User: How does a nanobody grip a site made largely of strands and a loop, where greasy valine and isoleucine side chains lie among charged groups that are costly to take out of water? The target is an HMA domain-containing protein from Candidatus Marsarchaeota.

Target sequence: MSPYYVGDLEMSVNKKVAIIKVRGMHCEGCAKSIENALRLLDGVSSASVEFNKRRAIVEYNPEITDVDKLRQAITDAGYDA

Starting nanobody: EVQLVESGGGLVQAGGSLRLFCAASGFTDEMVIGAWLRQAPGKRREWVAYINLLGTTDYADSVRDRFTISRDNAKNTVSLQMNSLKPEDTAIYFCAAAQPSGSGPYNDERQYQHWGQGTQVTVSS

Structure prediction before any mutation:
Amino acid sequence: MSPYYVGDLEMSVNKKVAIIKVRGMHCEGCAKSIENALRLLDGVSSASVEFNKRRAIVEYNPEITDVDKLRQAITDAGYDA
Amino acid sequence: EVQLVESGGGLVQAGGSLRLFCAASGFTDEMVIGAWLRQAPGKRREWVAYINLLGTTDYADSVRDRFTISRDNAKNTVSLQMNSLKPEDTAIYFCAAAQPSGSGPYNDERQYQHWGQGTQVTVSS
């Protein structure tokens, strides 16, 4: 039996990490807002926004989403990416 | 230039514990993916565990629940706590690091661009 078979679901083994520069953050609350927006996207399994480094770190499934969609979510939240 | 230096290897009795450390230097950025791989005498090198910049981990089935990988991003180090050691765990343990690229799985050694020289772990019965 394949170690990746789980009933009717195929478990994904491919995840990428994107590091996205974010401009326009003025406080830690901005970073949290962007984290929440990213975590709501299909294909995103984890996200962290580092206010001091002006960047978002996003773990995502490249078969479901891509870096351009991640940037758009940040832009839709009101920040420049 | 990037250097990875392993430490903490040695001789230990079966059932014992060791903690390996990997210190990274020369990176301008953090290790995005850090990993441990191992090579037993006469065998191919095999992946043991990885941890990414967000703290997501995975383990080879043979070490799951016995080994714990962790990282300290401020010190740019990766460590491997090895518990309940067995003679089968005897190997040279290598630290490896990657930037995320391509779509390949991180349990494949070809994903790693930087390698340490290895530290010997010997588990006696």

Advisor: It has to cover nonpolar surface while leaving each charge either solvated or paired. All structures and binding outcomes here are computed from predicted interfaces, not measured. Numbering is sequential along each chain and follows no antibody scheme.

In the starting design, our first incumbent, E30 in CDR1 forms salt bridges with target K53 and R55, and binder V32 rests on target V17. In CDR2, N52 and T56 hydrogen-bond to target E59, while the binder's L53 and L54 lie against target I57.

User: What happens with L54A and Y106L together?

Advisor: This candidate is predicted to weaken binding greatly. Binder L54 spans target S46, S48, I57, V58 and E59, while Y106 in CDR3 only grazes target K15, K16 and V17. With both replaced, the nanobody has no reliable placement, and the loss cannot be assigned to either replacement alone.

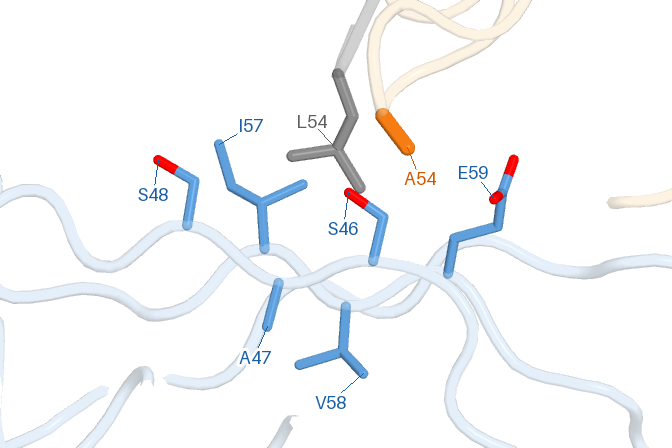
L54A is shown near target S46, S48 and I57, with the old side chain gray, the new one orange and target residues blue. Only one of the repeated predictions is pictured each time, with dashes for its possible hydrogen bonds; a bond that most other predictions lack is treated as absent in the text.

User: And L54Q by itself?

Advisor: L54Q is predicted to be severely damaging. Glutamine puts a polar amide where leucine lies across the target's strands, and no trustworthy complex emerges. Burying that amide beside target I57 may cost more than it returns.

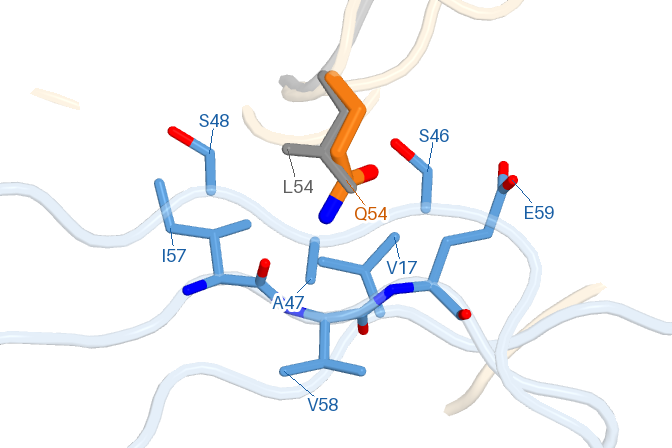
L54Q is overlaid on the earlier pose beside target S46, S48, I57 and E59.

User: What about G104P with P105I, in CDR3?

Advisor: The pair is predicted to be tolerated, with binding about the same. Originally, G104 brushes target N14, and P105 brushes target V13 and N14. In a shifted pose, P104 leans on target K16 while I105 just reaches target N14. The new contact brings no net benefit, so the incumbent stays.

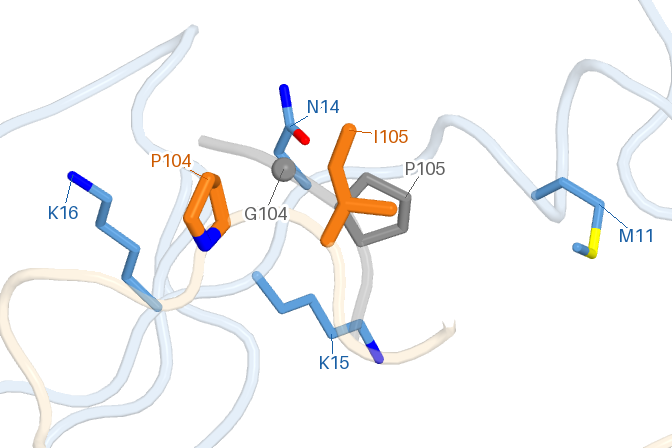
G104P and P105I appear with target M11, N14, K15 and K16.

User: How does L54T fare?

Advisor: Predicted binding is far weaker. Leucine's broad contact with the strands gives way to an uncertain placement. Threonine is shorter, polar and branched near the backbone, a combination that may fit poorly beside target I57.

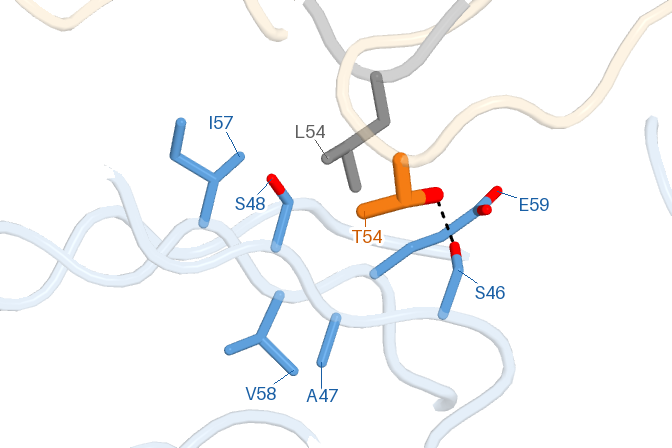
L54T is shown among target S46, S48, I57 and E59.

User: What does Q111F do?

Advisor: Q111F is predicted to strengthen binding greatly, and this candidate becomes the incumbent. Glutamine at this CDR3 position has no consistent partner, and phenylalanine only skims target K15. However, the pose shifts: binder I33 now meets target V17, binder S101 hydrogen-bonds to that valine's backbone, and binder P105 settles against target V13. The ring may therefore help indirectly, by changing how the loops sit.

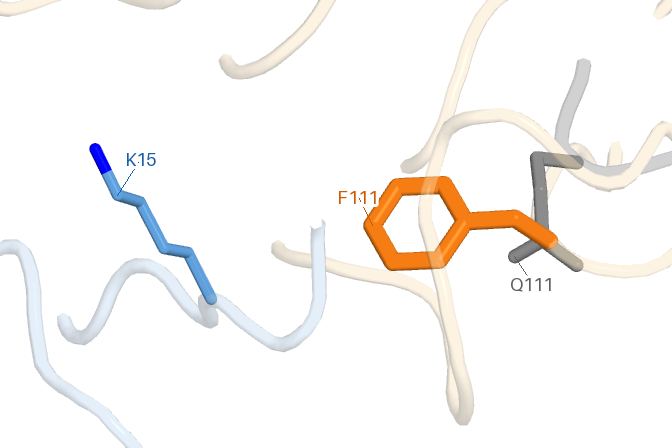
Q111F is shown next to target K15.

User: With F111 carried forward, what about L54M?

Advisor: It is predicted to be highly damaging. The nanobody adopts a different pose, with methionine against target S48 and E50 and away from target S46, I57, V58 and E59. Methionine is hydrophobic too, so greasiness alone seems insufficient here.

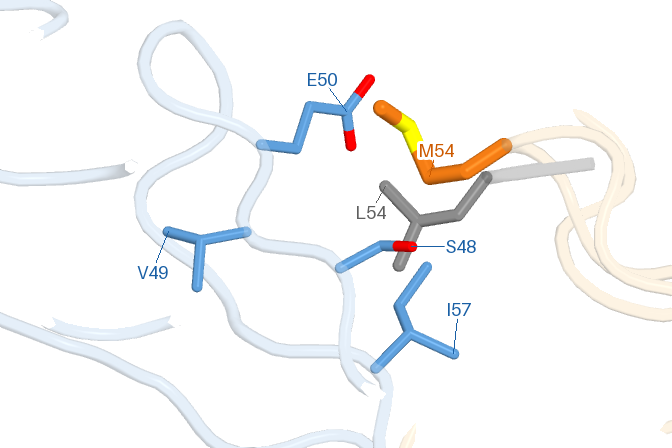
L54M is drawn in the new pose with target S48, E50 and I57.

User: And S101F?

Advisor: This replacement is predicted to weaken binding. Serine in CDR3 sits against target K16 and hydrogen-bonds to the backbone of target V17. Phenylalanine lacks the hydroxyl and finds no lasting contact, which suggests that a small polar group suits this stretch of strand better.

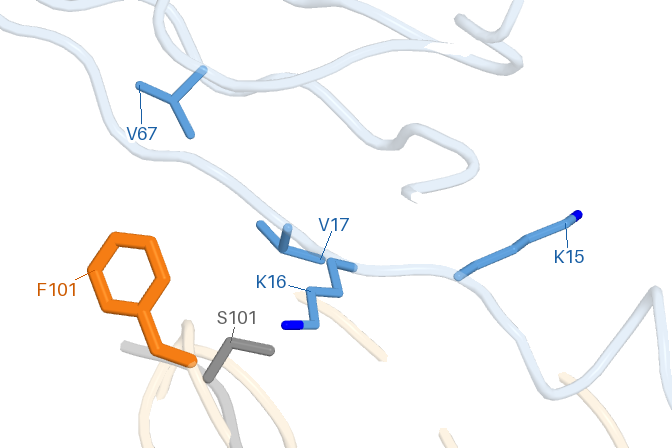
S101F appears with target K15, K16 and V17.

User: What follows from D58S, in CDR2?

Advisor: Binding is predicted to weaken sharply. Aspartate makes only glancing contact with target V13, yet the serine candidate cannot be placed with confidence. So slight a contact does not explain the loss.

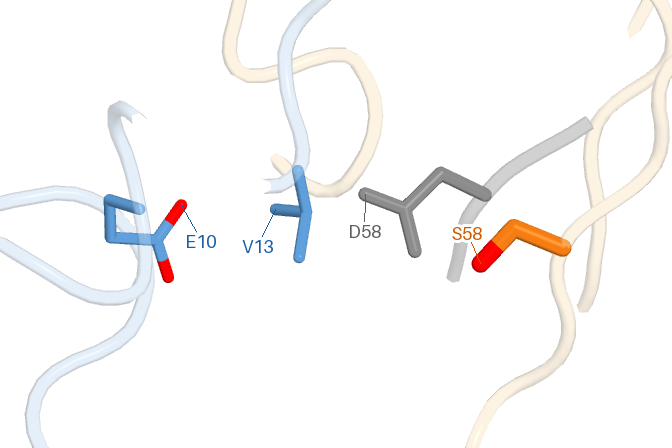
D58S is shown near target E10 and V13.

User: How about Y106H?

Advisor: Y106H is predicted to be tolerated, without displacing the incumbent. In the incumbent's pose, tyrosine lies against target V13 and K15, and its backbone hydrogen-bonds to that of V13. Histidine loses the lysine contact but keeps both interactions with the valine, so those may be what matters.

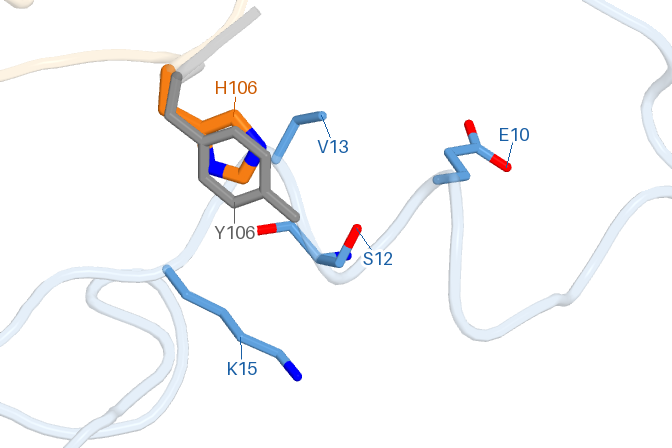
Y106H is drawn beside target S12, V13 and K15.

User: What if L53T is combined with G104N?

Advisor: Together they are predicted to be very damaging. Binder L53 covers target I57, while binder G104 lightly touches target V13 and N14, and the candidate has no dependable pose. Lost hydrophobic contact or a less adaptable CDR3 could be responsible, but the two effects are not separated.

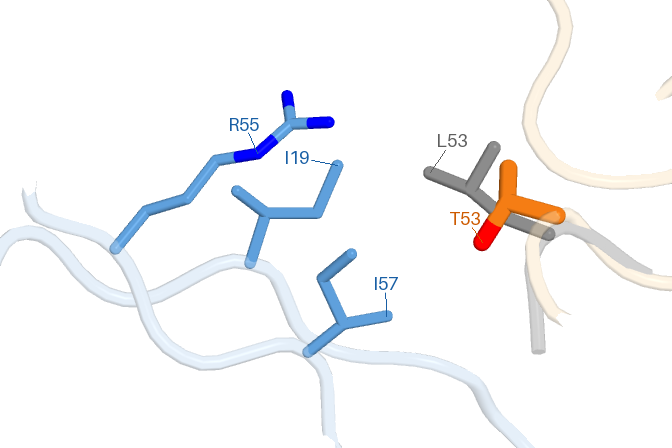
L53T is overlaid on the earlier pose near target I19, R55 and I57.

User: And L54A alone, on this incumbent?

Advisor: It is predicted to leave binding about the same, and the incumbent keeps its leucine. Alanine gives up the broad strand contact and just grazes target S48 in a different pose. Leucine is thus dispensable in this setting. The earlier alanine candidate both carries Y106L and lacks F111, and either difference could account for the contrast.

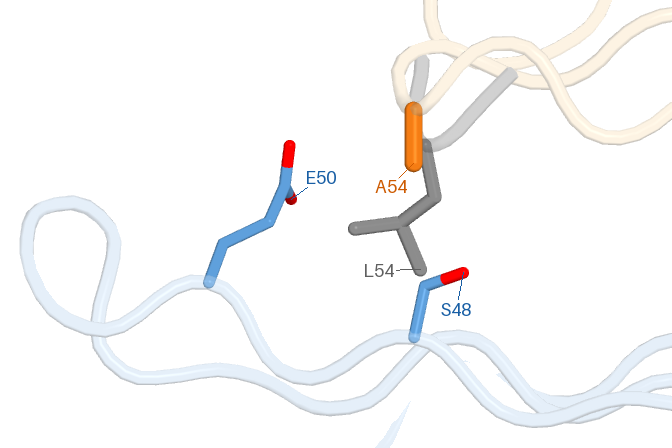
L54A is drawn in the new pose with target S48 and E50.

User: What does I33E do in CDR1?

Advisor: I33E is predicted to be advantageous and joins F111 in the incumbent. Isoleucine contacts target V17, whereas glutamate lies along both V17 and K16, and binder F111 also gains contact with that lysine. Glutamate's methylene groups plausibly preserve the packing while its negative charge complements the lysine.

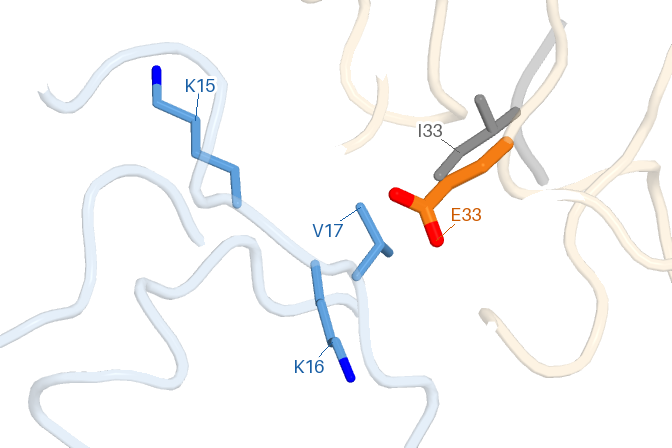
I33E appears alongside target K15, K16 and V17.

User: What about G102L?

Advisor: Much weaker binding is predicted. Glycine in CDR3 scarcely reaches target K16, whereas the leucine's backbone hydrogen-bonds to it. That added bond does not explain the outcome; perhaps the loop needs glycine's flexibility or small size.

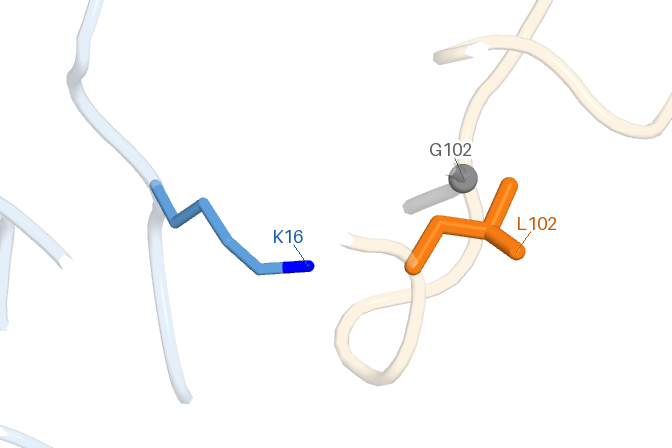
G102L is shown with target K16.

User: How does N107M compare?

Advisor: N107M is predicted to be damaging. Either side chain at this CDR3 position rests on target V13, but the surroundings change. Binder Y106 loses its backbone hydrogen bond with target V13, binder V32 leaves target I19, and binder F111 leaves target K16. A new contact between binder S101 and target V17 apparently fails to compensate.

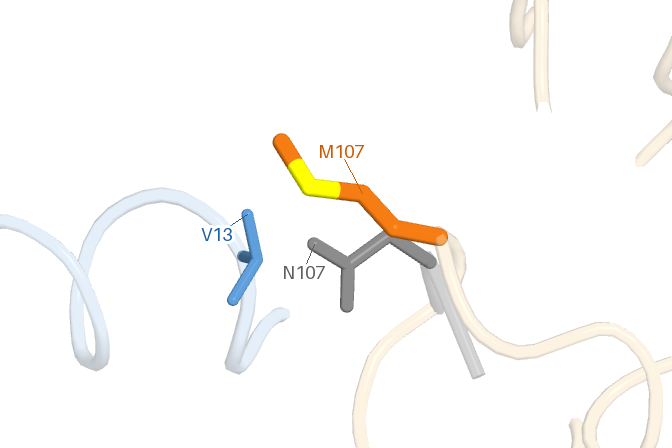
N107M is drawn next to target V13.

User: What happens with N52H, in CDR2?

Advisor: It is predicted to weaken binding severely. Asparagine touches target V17 while hydrogen-bonding to target E59, and with histidine no convincing complex is modelled. The ring can form hydrogen bonds too, but probably not with the same geometry.

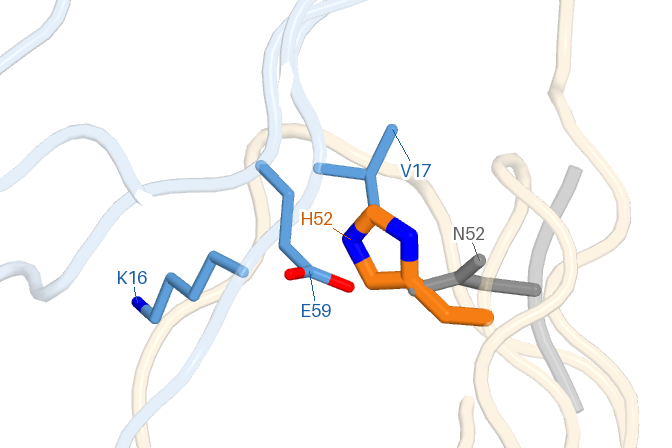
N52H is overlaid on the earlier pose with target K16, V17 and E59.

User: And N52G?

Advisor: N52G is also predicted to be highly damaging. Glycine has no side chain to offer target V17 or E59, and the placement becomes unreliable. Since both enlarging and removing the side chain hurt, asparagine's particular fit seems important.

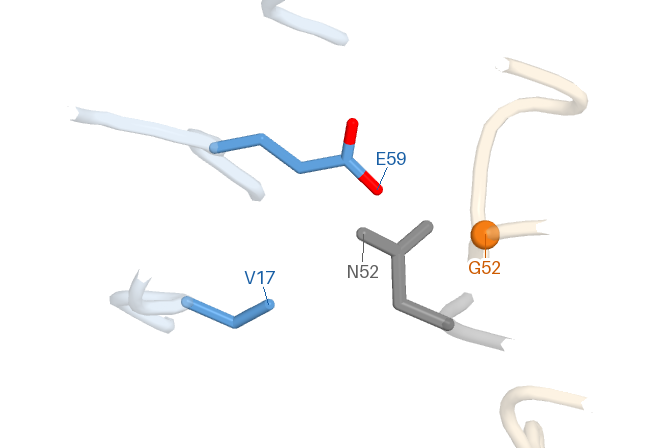
N52G is shown near target V17 and E59.

User: What about N52S with T56Y?

Advisor: Predicted binding weakens greatly. Both original CDR2 residues hydrogen-bond to target E59, and the candidate finds no settled pose. Each replacement has a hydroxyl, but serine may be too short and tyrosine too bulky to present it to the carboxylate. Neither can be blamed individually.

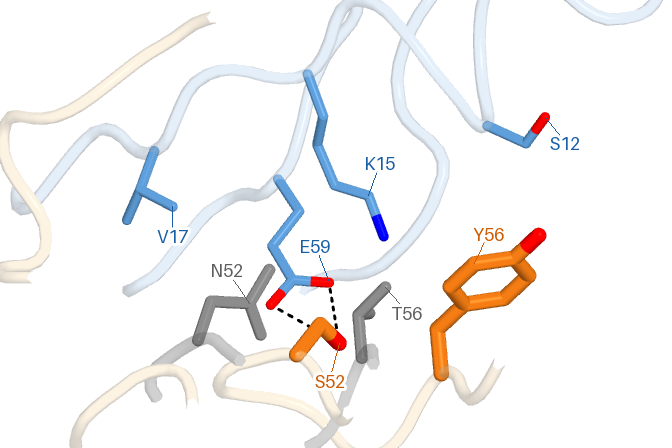
N52S and T56Y appear with target K15, V17 and E59.

User: How do L53I and Q99D do together?

Advisor: They are predicted to strengthen binding, and both enter the incumbent. Isoleucine keeps leucine's contact with target I57. In CDR3, Q99 has no stable partner, whereas D99 hydrogen-bonds through its backbone to target K16. Binder E33 gains a salt bridge with the same lysine, while binder L54 loses contact with target V58. Better pairing of the lysine is a plausible reason for the gain, though neither replacement can take sole credit.

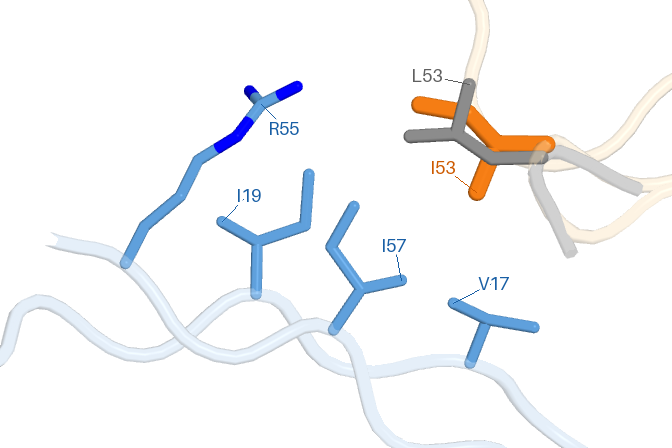
L53I is shown among target V17, I19, R55 and I57.

User: Which candidate is best overall?

Advisor: The one carrying I33E, L53I, Q99D and Q111F. It is predicted to bind far more strongly than the start, and its interface is modelled with confidence.

Its sequence: EVQLVESGGGLVQAGGSLRLFCAASGFTDEMVEGAWLRQAPGKRREWVAYINILGTTDYADSVRDRFTISRDNAKNTVSLQMNSLKPEDTAIYFCAAADPSGSGPYNDERFYQHWGQGTQVTVSS

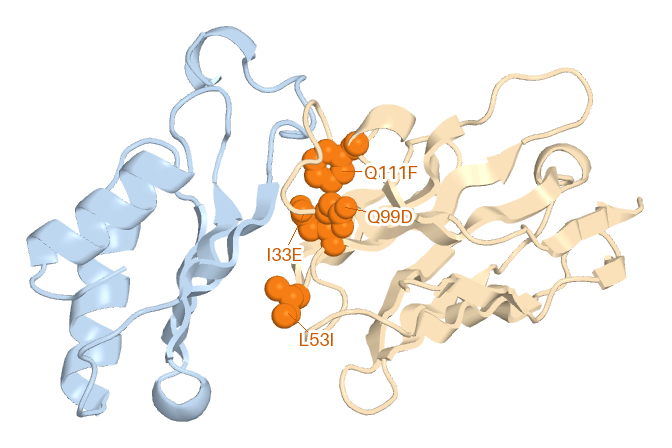
The whole complex is shown with the target pale blue, the binder pale orange and side chains that differ from the start as orange spheres.

User: What does this target want from a binder?

Advisor: The predictions favor hydrophobic cover for the strands, bordered by well-matched polar groups. Binder V32 covers target V17 and I19, and binder I53 and L54 cover target I57. Acidic side chains suit binder positions 30 and 33, pairing with target R55 and K16 respectively, while the compact hydrogen-bond donors N52 and T56 hold target E59.

In CDR3, they favor phenylalanine at 111, which meets target K16 alongside the backbone of binder D99. The binder's P105, Y106 and N107 gather around target V13, with histidine tolerated at 106.

They disfavor bulky hydrophobic residues at binder positions 101 and 102, methionine at 107, serine at 58, and replacing N52. At 54, glutamine, threonine and methionine are best avoided, while alanine is tolerated with F111 present, though in a different pose.